A histidine, ringed by phenylalanine, leucine and isoleucine side chains, gave a polar center to this largely hydrophobic site on a bacterial PTS sugar transporter subunit IIA.

The target sequence was: CEQGNEEVAFDEDDGIEEILSPIEGLQIELSEVEDEVFASGTIGNGMAIIPSKGEVVSPVNGTITTIFPTKHAIGITSDKGVEILIHVGLNTTMLDGKYYTTHMNAGDKVKKGDRIVSFDKDKIEGEGYSIVTPIILTNTNDL

The starting design, a 94-residue minibinder, was: SEEQKAKERYYQILLRLREILQRKIKGKNEEEKKSIAIDILQLMYFLLRRVVKDKEDMEELYSLIEDVKEASLEVLYARIEKIIKIAERIRKEN

All structures and binding effects here came from computation, not measurement.

The binder faced the site mainly with two helices. The first ran past target Glu36, Val37, Thr42 and Asp142. The second lay across target Phe68 and Leu85, and its Asp39 hydrogen-bonded to the central histidine, target His87, as well as target His72 and Thr93. Each step mutated the incumbent, the best design up to that point, and was compared with it.

## Step 1: positions 6, 13 and 42

Three binder mutations came together: alanine 6 to methionine, isoleucine 13 to arginine and glutamine 42 to tryptophan. In the first helix, Ala6 had grazed target Asp142 and Ile13 had rested on target Thr42. In the second, Gln42 had lain against target Phe68 and Pro69.

Predicted affinity increased, and this design became the incumbent. Met6 packed against target Asp142, Arg13 hydrogen-bonded to the backbone of target Thr42, Ile43 and Thr138, and Trp42 covered target Thr66, Phe68 and Pro69. Arginine suits exposed carbonyls, and an indole suits aromatic and proline rings. Either may have helped, but no mutation could be credited individually.

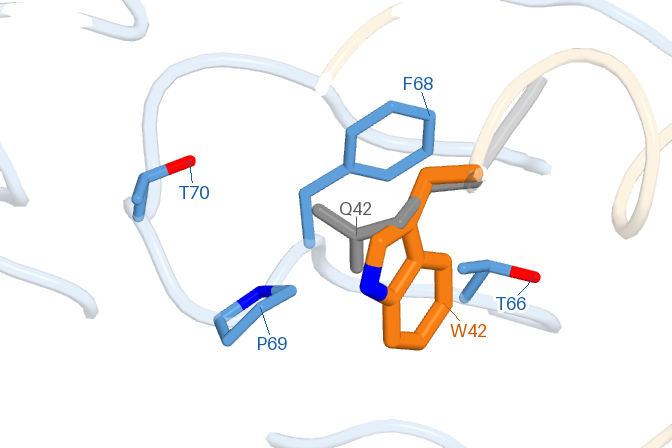
Glutamine 42 to tryptophan, with the old side chain gray, the new one orange, and target Thr66, Phe68, Pro69 and Thr70 blue. Throughout, dashed lines are the polar contacts of just the one model drawn; the discussion ignores those that don't recur across predictions.

## Step 2: position 35

In the binder's second helix, serine 35 to asparagine replaced a residue that touched target Met94 and hydrogen-bonded to its backbone.

The variant ranked about level with the incumbent and was not kept. Asn35 lost the hydrogen bond but packed against both target Thr93 and Met94, possibly an even trade.

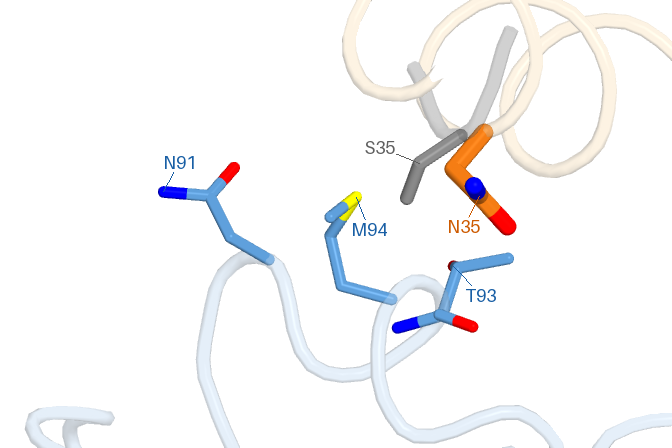
Serine 35 to asparagine beside target Asn91, Thr93 and Met94.

## Step 3: position 45

The mutation was tyrosine 45 to glycine, at a second-helix position of the binder with no lasting target contact.

This design was predicted to bind better and took over as the incumbent. Gly45 made no steady contact either, but binder Trp42 left target Thr66 and gained Thr70 and His72, while binder Ile40 met target Val37. Removing a bulky ring one turn away may have let the tryptophan settle differently. That explanation was indirect, and glycine ordinarily destabilizes a helix.

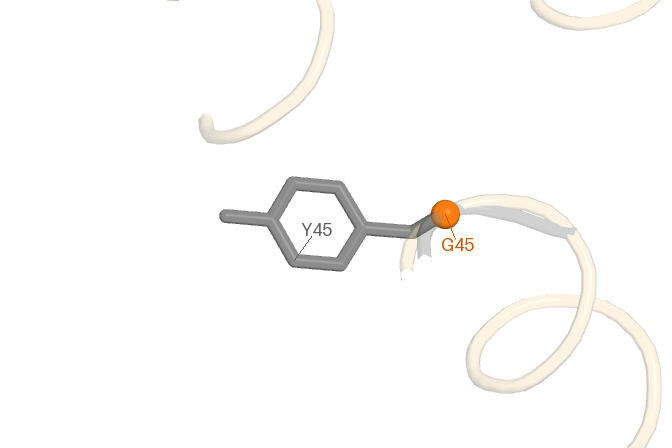
Tyrosine 45 to glycine, with no target residue near enough to be drawn.

## Step 4: positions 16, 38 and 46

This step combined arginine 16 to tyrosine, isoleucine 38 to arginine and phenylalanine 46 to tyrosine. Binder Arg16 had only brushed target Thr42, Ile38 had packed on target Thr93, and Phe46 had covered target Thr65, Thr66, Gly75, Leu85 and Thr138.

Predicted affinity was essentially unchanged, so the incumbent stood. Tyr16 leaned on target Thr42, Arg38 nearly lost target Thr93, and Tyr46 kept the phenylalanine's partners. A small gain and a small loss may have cancelled.

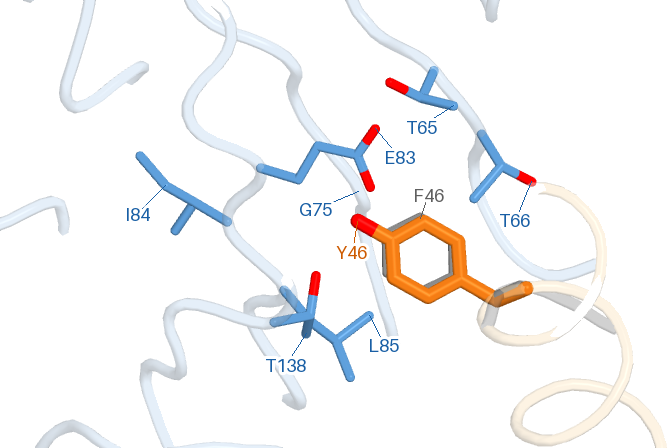
Phenylalanine 46 to tyrosine among target Thr65, Thr66, Gly75, Leu85 and Thr138.

## Step 5: positions 16, 69 and 84

The binder received arginine 16 to lysine, lysine 69 to arginine and isoleucine 84 to valine. Arg16 had skimmed target Thr42, the loop residue Lys69 had formed a salt bridge with target Asp96, and Ile84, in the fourth helix, had no regular target partner.

The set was computed to be neutral and was dropped. Lys16 packed on target Thr42, Arg69 kept the bridge and touched target Thr70, and Val84 stayed out of contact. Each swap preserved charge or hydrophobicity, which probably explained the result.

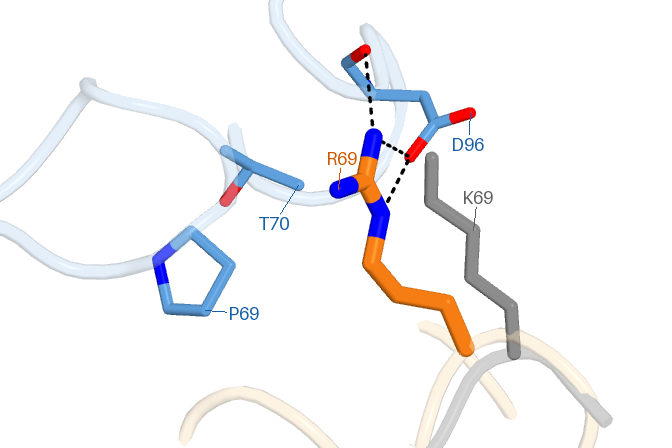
Lysine 69 to arginine near target Pro69, Thr70 and Asp96.

## Step 6: position 35

Serine 35 to asparagine returned, now in the binder carrying Gly45. Ser35 still touched target Met94 and bonded to its backbone.

Again the design ranked no differently, and serine stayed. Asn35 made the same exchange of a hydrogen bond for packing on target Thr93, suggesting that either small polar residue fitted here.

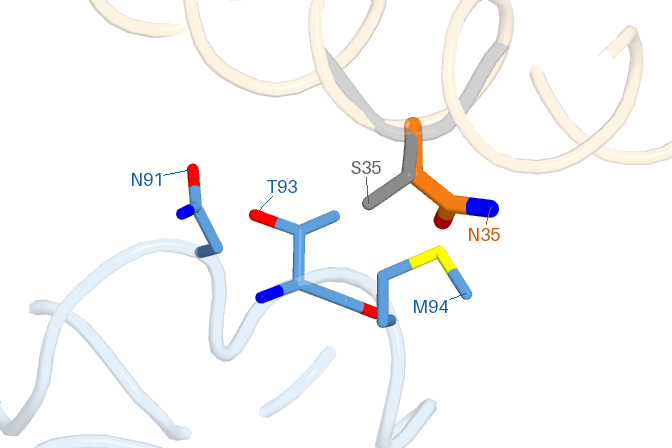
Serine 35 to asparagine, shown with target Asn91, Thr93 and Met94.

## Step 7: positions 40, 46 and 50

The binder's second helix took isoleucine 40 to leucine, phenylalanine 46 to valine and arginine 50 to methionine. Ile40 had touched target Val37, Phe46 had covered the patch around target Leu85, and Arg50 had formed salt bridges with target Glu83 and Asp142.

Predicted affinity held steady, and nothing was adopted. Leu40 retained target Val37, Val46 reached only target Phe68 and Thr138, and Met50 merely packed on target Glu83. Binder Arg49 also lost its bridge to that glutamate. Exposed salt bridges often contribute little because they compete with water, but the contacts did not fully explain such tolerance.

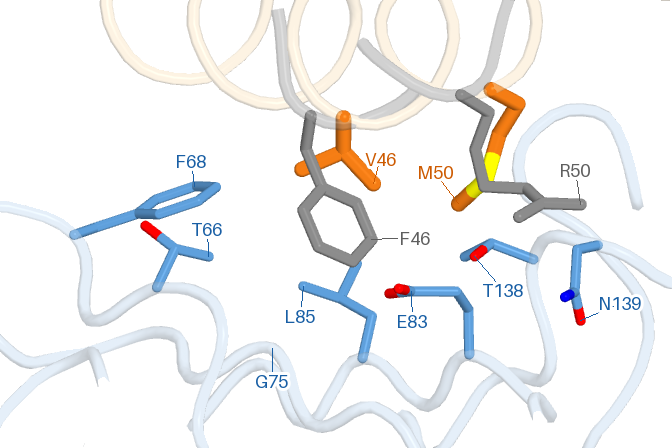
Phenylalanine 46 to valine and arginine 50 to methionine, facing target Phe68, Glu83, Leu85, Thr138 and Asn139.

## Step 8: position 42

Tryptophan 42 to histidine altered the binder ring that lay on target Phe68, Pro69, Thr70 and His72.

The mutation was computed to be unfavorable, and Trp42 remained. His42 held target Phe68 and Pro69 but no longer reached Thr70 or His72. The smaller, more polar ring probably buried less of this surface.

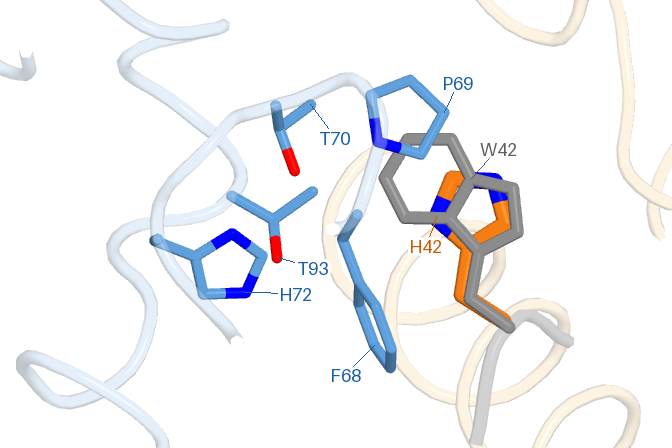
Tryptophan 42 to histidine against target Phe68, Pro69, Thr70 and His72.

## Step 9: position 43

Leucine 43 to isoleucine changed a second-helix binder residue that packed against target Ile43 and Phe68.

The variant was predicted to bind about as well and was set aside. The isoleucine kept both partners and added target Phe38, while binder Arg13 lost its bond to the backbone of target Ile43. This hydrophobic spot apparently accepted either isomer.

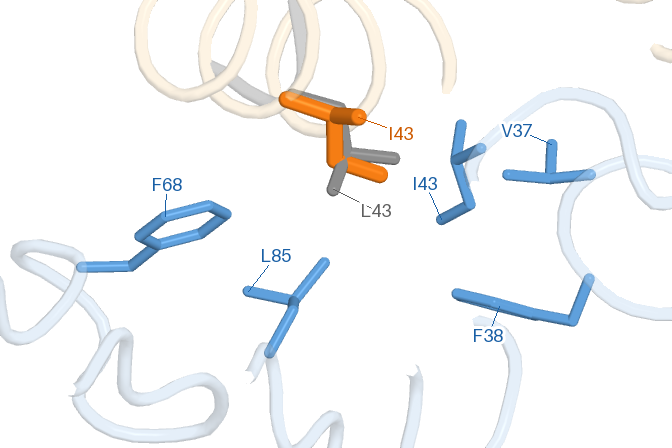
Leucine 43 to isoleucine among target Val37, Phe38, Ile43, Phe68 and Leu85.

## Step 10: position 69

Lysine 69 to arginine was tested alone, at the binder loop position paired with target Asp96.

Predicted affinity showed no clear change, leaving lysine in place. Arg69 preserved the salt bridge, bonded to the backbone of target Asp96 and touched target Thr70. Either positive side chain seemed adequate.

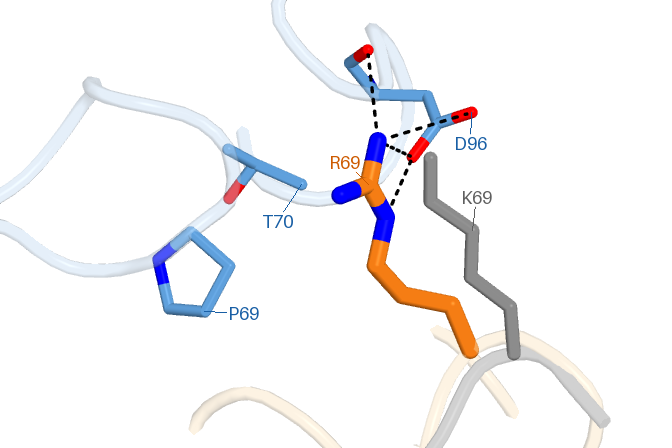
Lysine 69 to arginine alongside target Pro69, Thr70 and Asp96.

## Step 11: positions 17, 32 and 38

The mutations were leucine 17 to phenylalanine, glutamate 32 to aspartate and isoleucine 38 to methionine. Binder Leu17 had sat on target Thr42 and Ile43, Glu32 had just reached target Met94, and Ile38 had contacted target Thr93.

The combination ranked lower and was discarded. The new residues kept the same partners, but binder Lys24 lost a hydrogen bond to target Asn91, Asp39 its packing on target Thr93, and Phe46 its contact with target Thr138. The larger Phe17 might have nudged the helices, though no mutation was isolated.

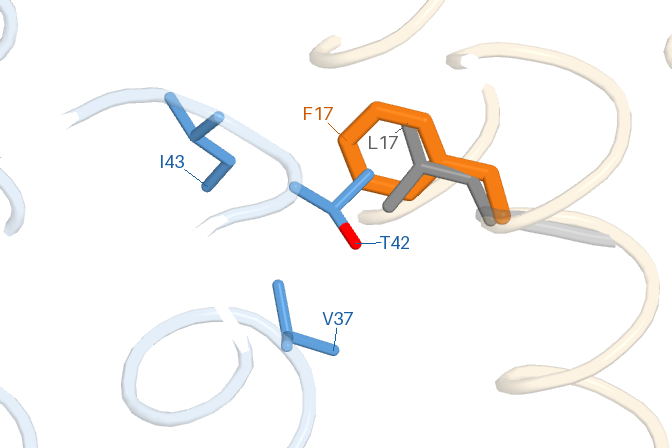
Leucine 17 to phenylalanine next to target Val37, Thr42 and Ile43.

## Step 12: position 86

Isoleucine 86 to leucine fell in the binder's fourth helix, where the old residue made no persistent target contact.

The effect was computed to be negligible, and the incumbent was retained. Leu86 likewise stayed off the target, so this conservative swap probably left the interface alone.

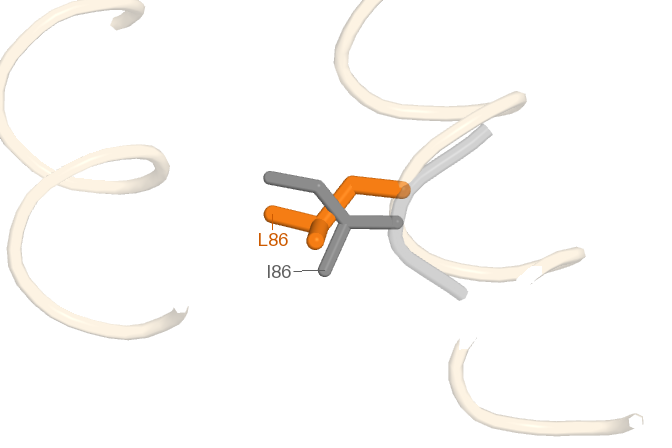
Isoleucine 86 to leucine, with no target residue close enough to appear.

## Step 13: position 42

Tryptophan 42 to threonine revisited the binder residue spanning target Phe68, Pro69, Thr70 and His72.

Predicted affinity decreased, and the mutation was rejected. Thr42 touched only target Phe68, and binder Ile40 lost target Val37. Together with the histidine result, this suggested that the position benefited from a broad side chain.

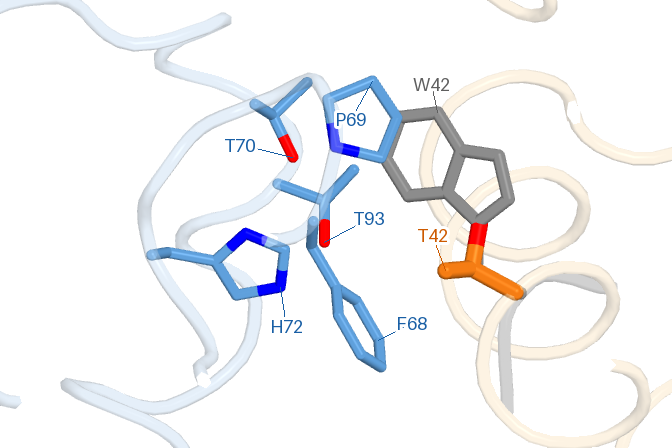
Tryptophan 42 to threonine near target Phe68, Pro69, Thr70 and His72.

## Step 14: position 31

Early in the binder's second helix, glutamate 31 to tyrosine replaced a residue resting on target Met94.

The two designs ranked alike, so Glu31 was kept. Tyr31 packed on target Met94 and bonded to its backbone, while binder Ser35 lost its own bond there. One hydrogen bond seemed simply to replace another.

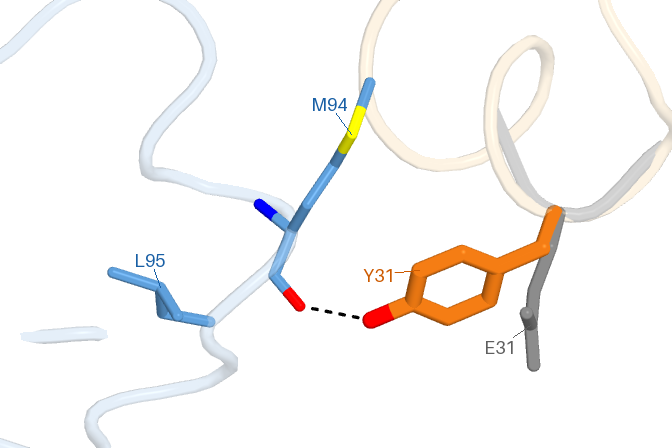
Glutamate 31 to tyrosine beside target Met94 and Leu95.

## Step 15: position 46

Phenylalanine 46 to isoleucine removed the binder ring from target Thr65, Thr66, Gly75, Leu85 and Thr138.

Predicted affinity was similar, and the incumbent continued. Ile46 touched only target Phe68, and binder Trp42 lost target His72. As with valine, the contacts did not explain why so much packing could go without cost.

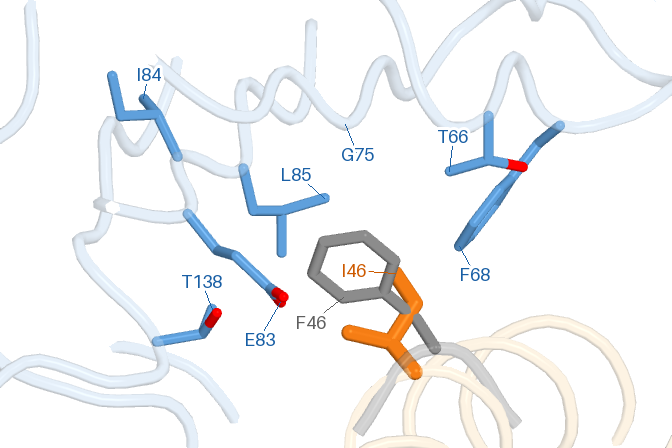
Phenylalanine 46 to isoleucine, with target Thr66, Phe68, Gly75, Leu85 and Thr138.

## Step 16: position 46

Phenylalanine 46 to tyrosine, this time alone, added a hydroxyl to the binder ring over target Gly75, Leu85 and their neighbors.

It was computed to be neither favorable nor unfavorable and was not carried forward. Tyr46 kept the ring's partners except target Thr65. The position appeared indifferent among the aromatic and branched side chains tried.

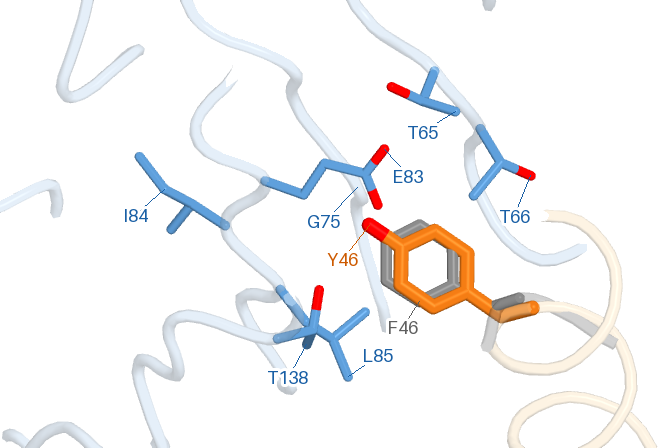
Phenylalanine 46 to tyrosine over target Thr65, Thr66, Gly75, Leu85 and Thr138.

## Step 17: positions 9, 24 and 43

This step joined arginine 9 to leucine, lysine 24 to phenylalanine and leucine 43 to phenylalanine. Binder Arg9 had bonded to the backbone of target Asn141 and paired with target Asp142. Lys24 had paired with target Asp35, touched Val37 and bonded to Asn91. Leu43 had packed on target Ile43 and Phe68.

The design was predicted to bind far worse and was abandoned. Leu9 hardly reached target Asn141, and Phe24 lay on target Asp35, Glu36 and Val37 without the polar bonds. Phe43 spread onto target Val37, Phe38, Leu85 and His87, while binder Asp39 lost packing on target His87 and Thr93. Lost charge pairing, central crowding or both could have been responsible.

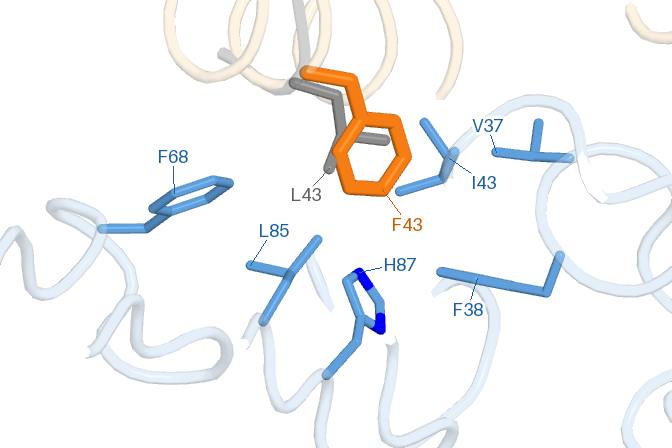
Leucine 43 to phenylalanine amid target Val37, Phe38, Ile43, Phe68, Leu85 and His87.

## Step 18: positions 13, 31 and 49

The binder took arginine 13 to tyrosine, glutamate 31 to tyrosine and arginine 49 to threonine. Arg13 had bonded to the backbone of target Thr42, Ile43 and Thr138. Glu31 had touched target Met94, and Arg49 had touched target Thr65 and paired with Glu83.

Predicted affinity was lower, and the incumbent stayed. Tyr13 packed on the arginine's partners but bonded only to target Thr138, Tyr31 bonded to target Met94, and Thr49 lost contact. Binder Arg9 also let go of target Asn141. Tyr31 alone had been neutral, and the Arg49 bridge had vanished harmlessly before, so replacing Arg13 was the likeliest cause, though unproven.

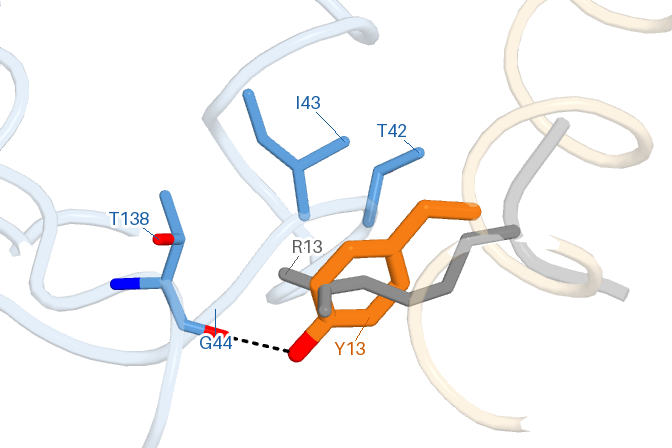
Arginine 13 to tyrosine by target Thr42, Ile43, Gly44 and Thr138.

## The resulting design

The best design was that of step 3, carrying Met6, Arg13, Trp42 and Gly45. It ranked higher than the start, and its interface was predicted with confidence.

Its sequence was: SEEQKMKERYYQRLLRLREILQRKIKGKNEEEKKSIAIDILWLMGFLLRRVVKDKEDMEELYSLIEDVKEASLEVLYARIEKIIKIAERIRKEN

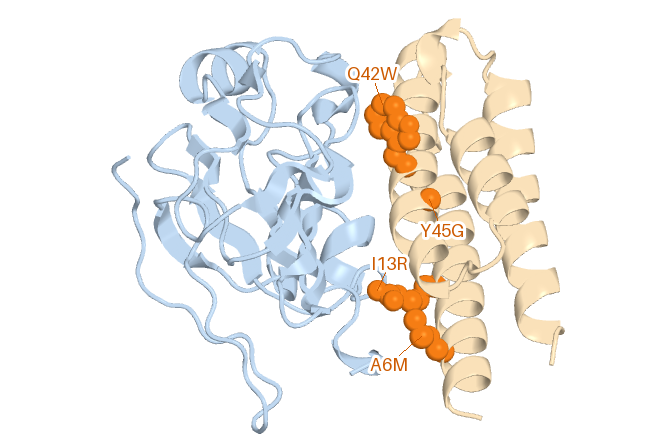
The whole final complex, with the target pale blue, the binder pale orange and the side chains that differ from the start as orange spheres.

The predictions favored tryptophan at binder position 42, spread across target Phe68, Pro69, Thr70 and His72, and glycine over tyrosine at nearby position 45. Less directly, they favored arginine at 13 against the target backbone, positive residues at 9 and 24 facing target Asp142 and Asp35, and medium aliphatic side chains at 17 and 43 around target Ile43. Binder Asp39, bonded to target His72, His87 and Thr93, sat at the center of the interface but was never varied. Binder positions 31, 35, 46 and 69 tolerated the alternatives tried.

The clearest thing to avoid was shrinking Trp42. On the evidence of combined mutations only, the predictions also disfavored phenylalanine at binder positions 17 or 43, tyrosine at 13, and hydrophobic replacements for the charges at 9 and 24.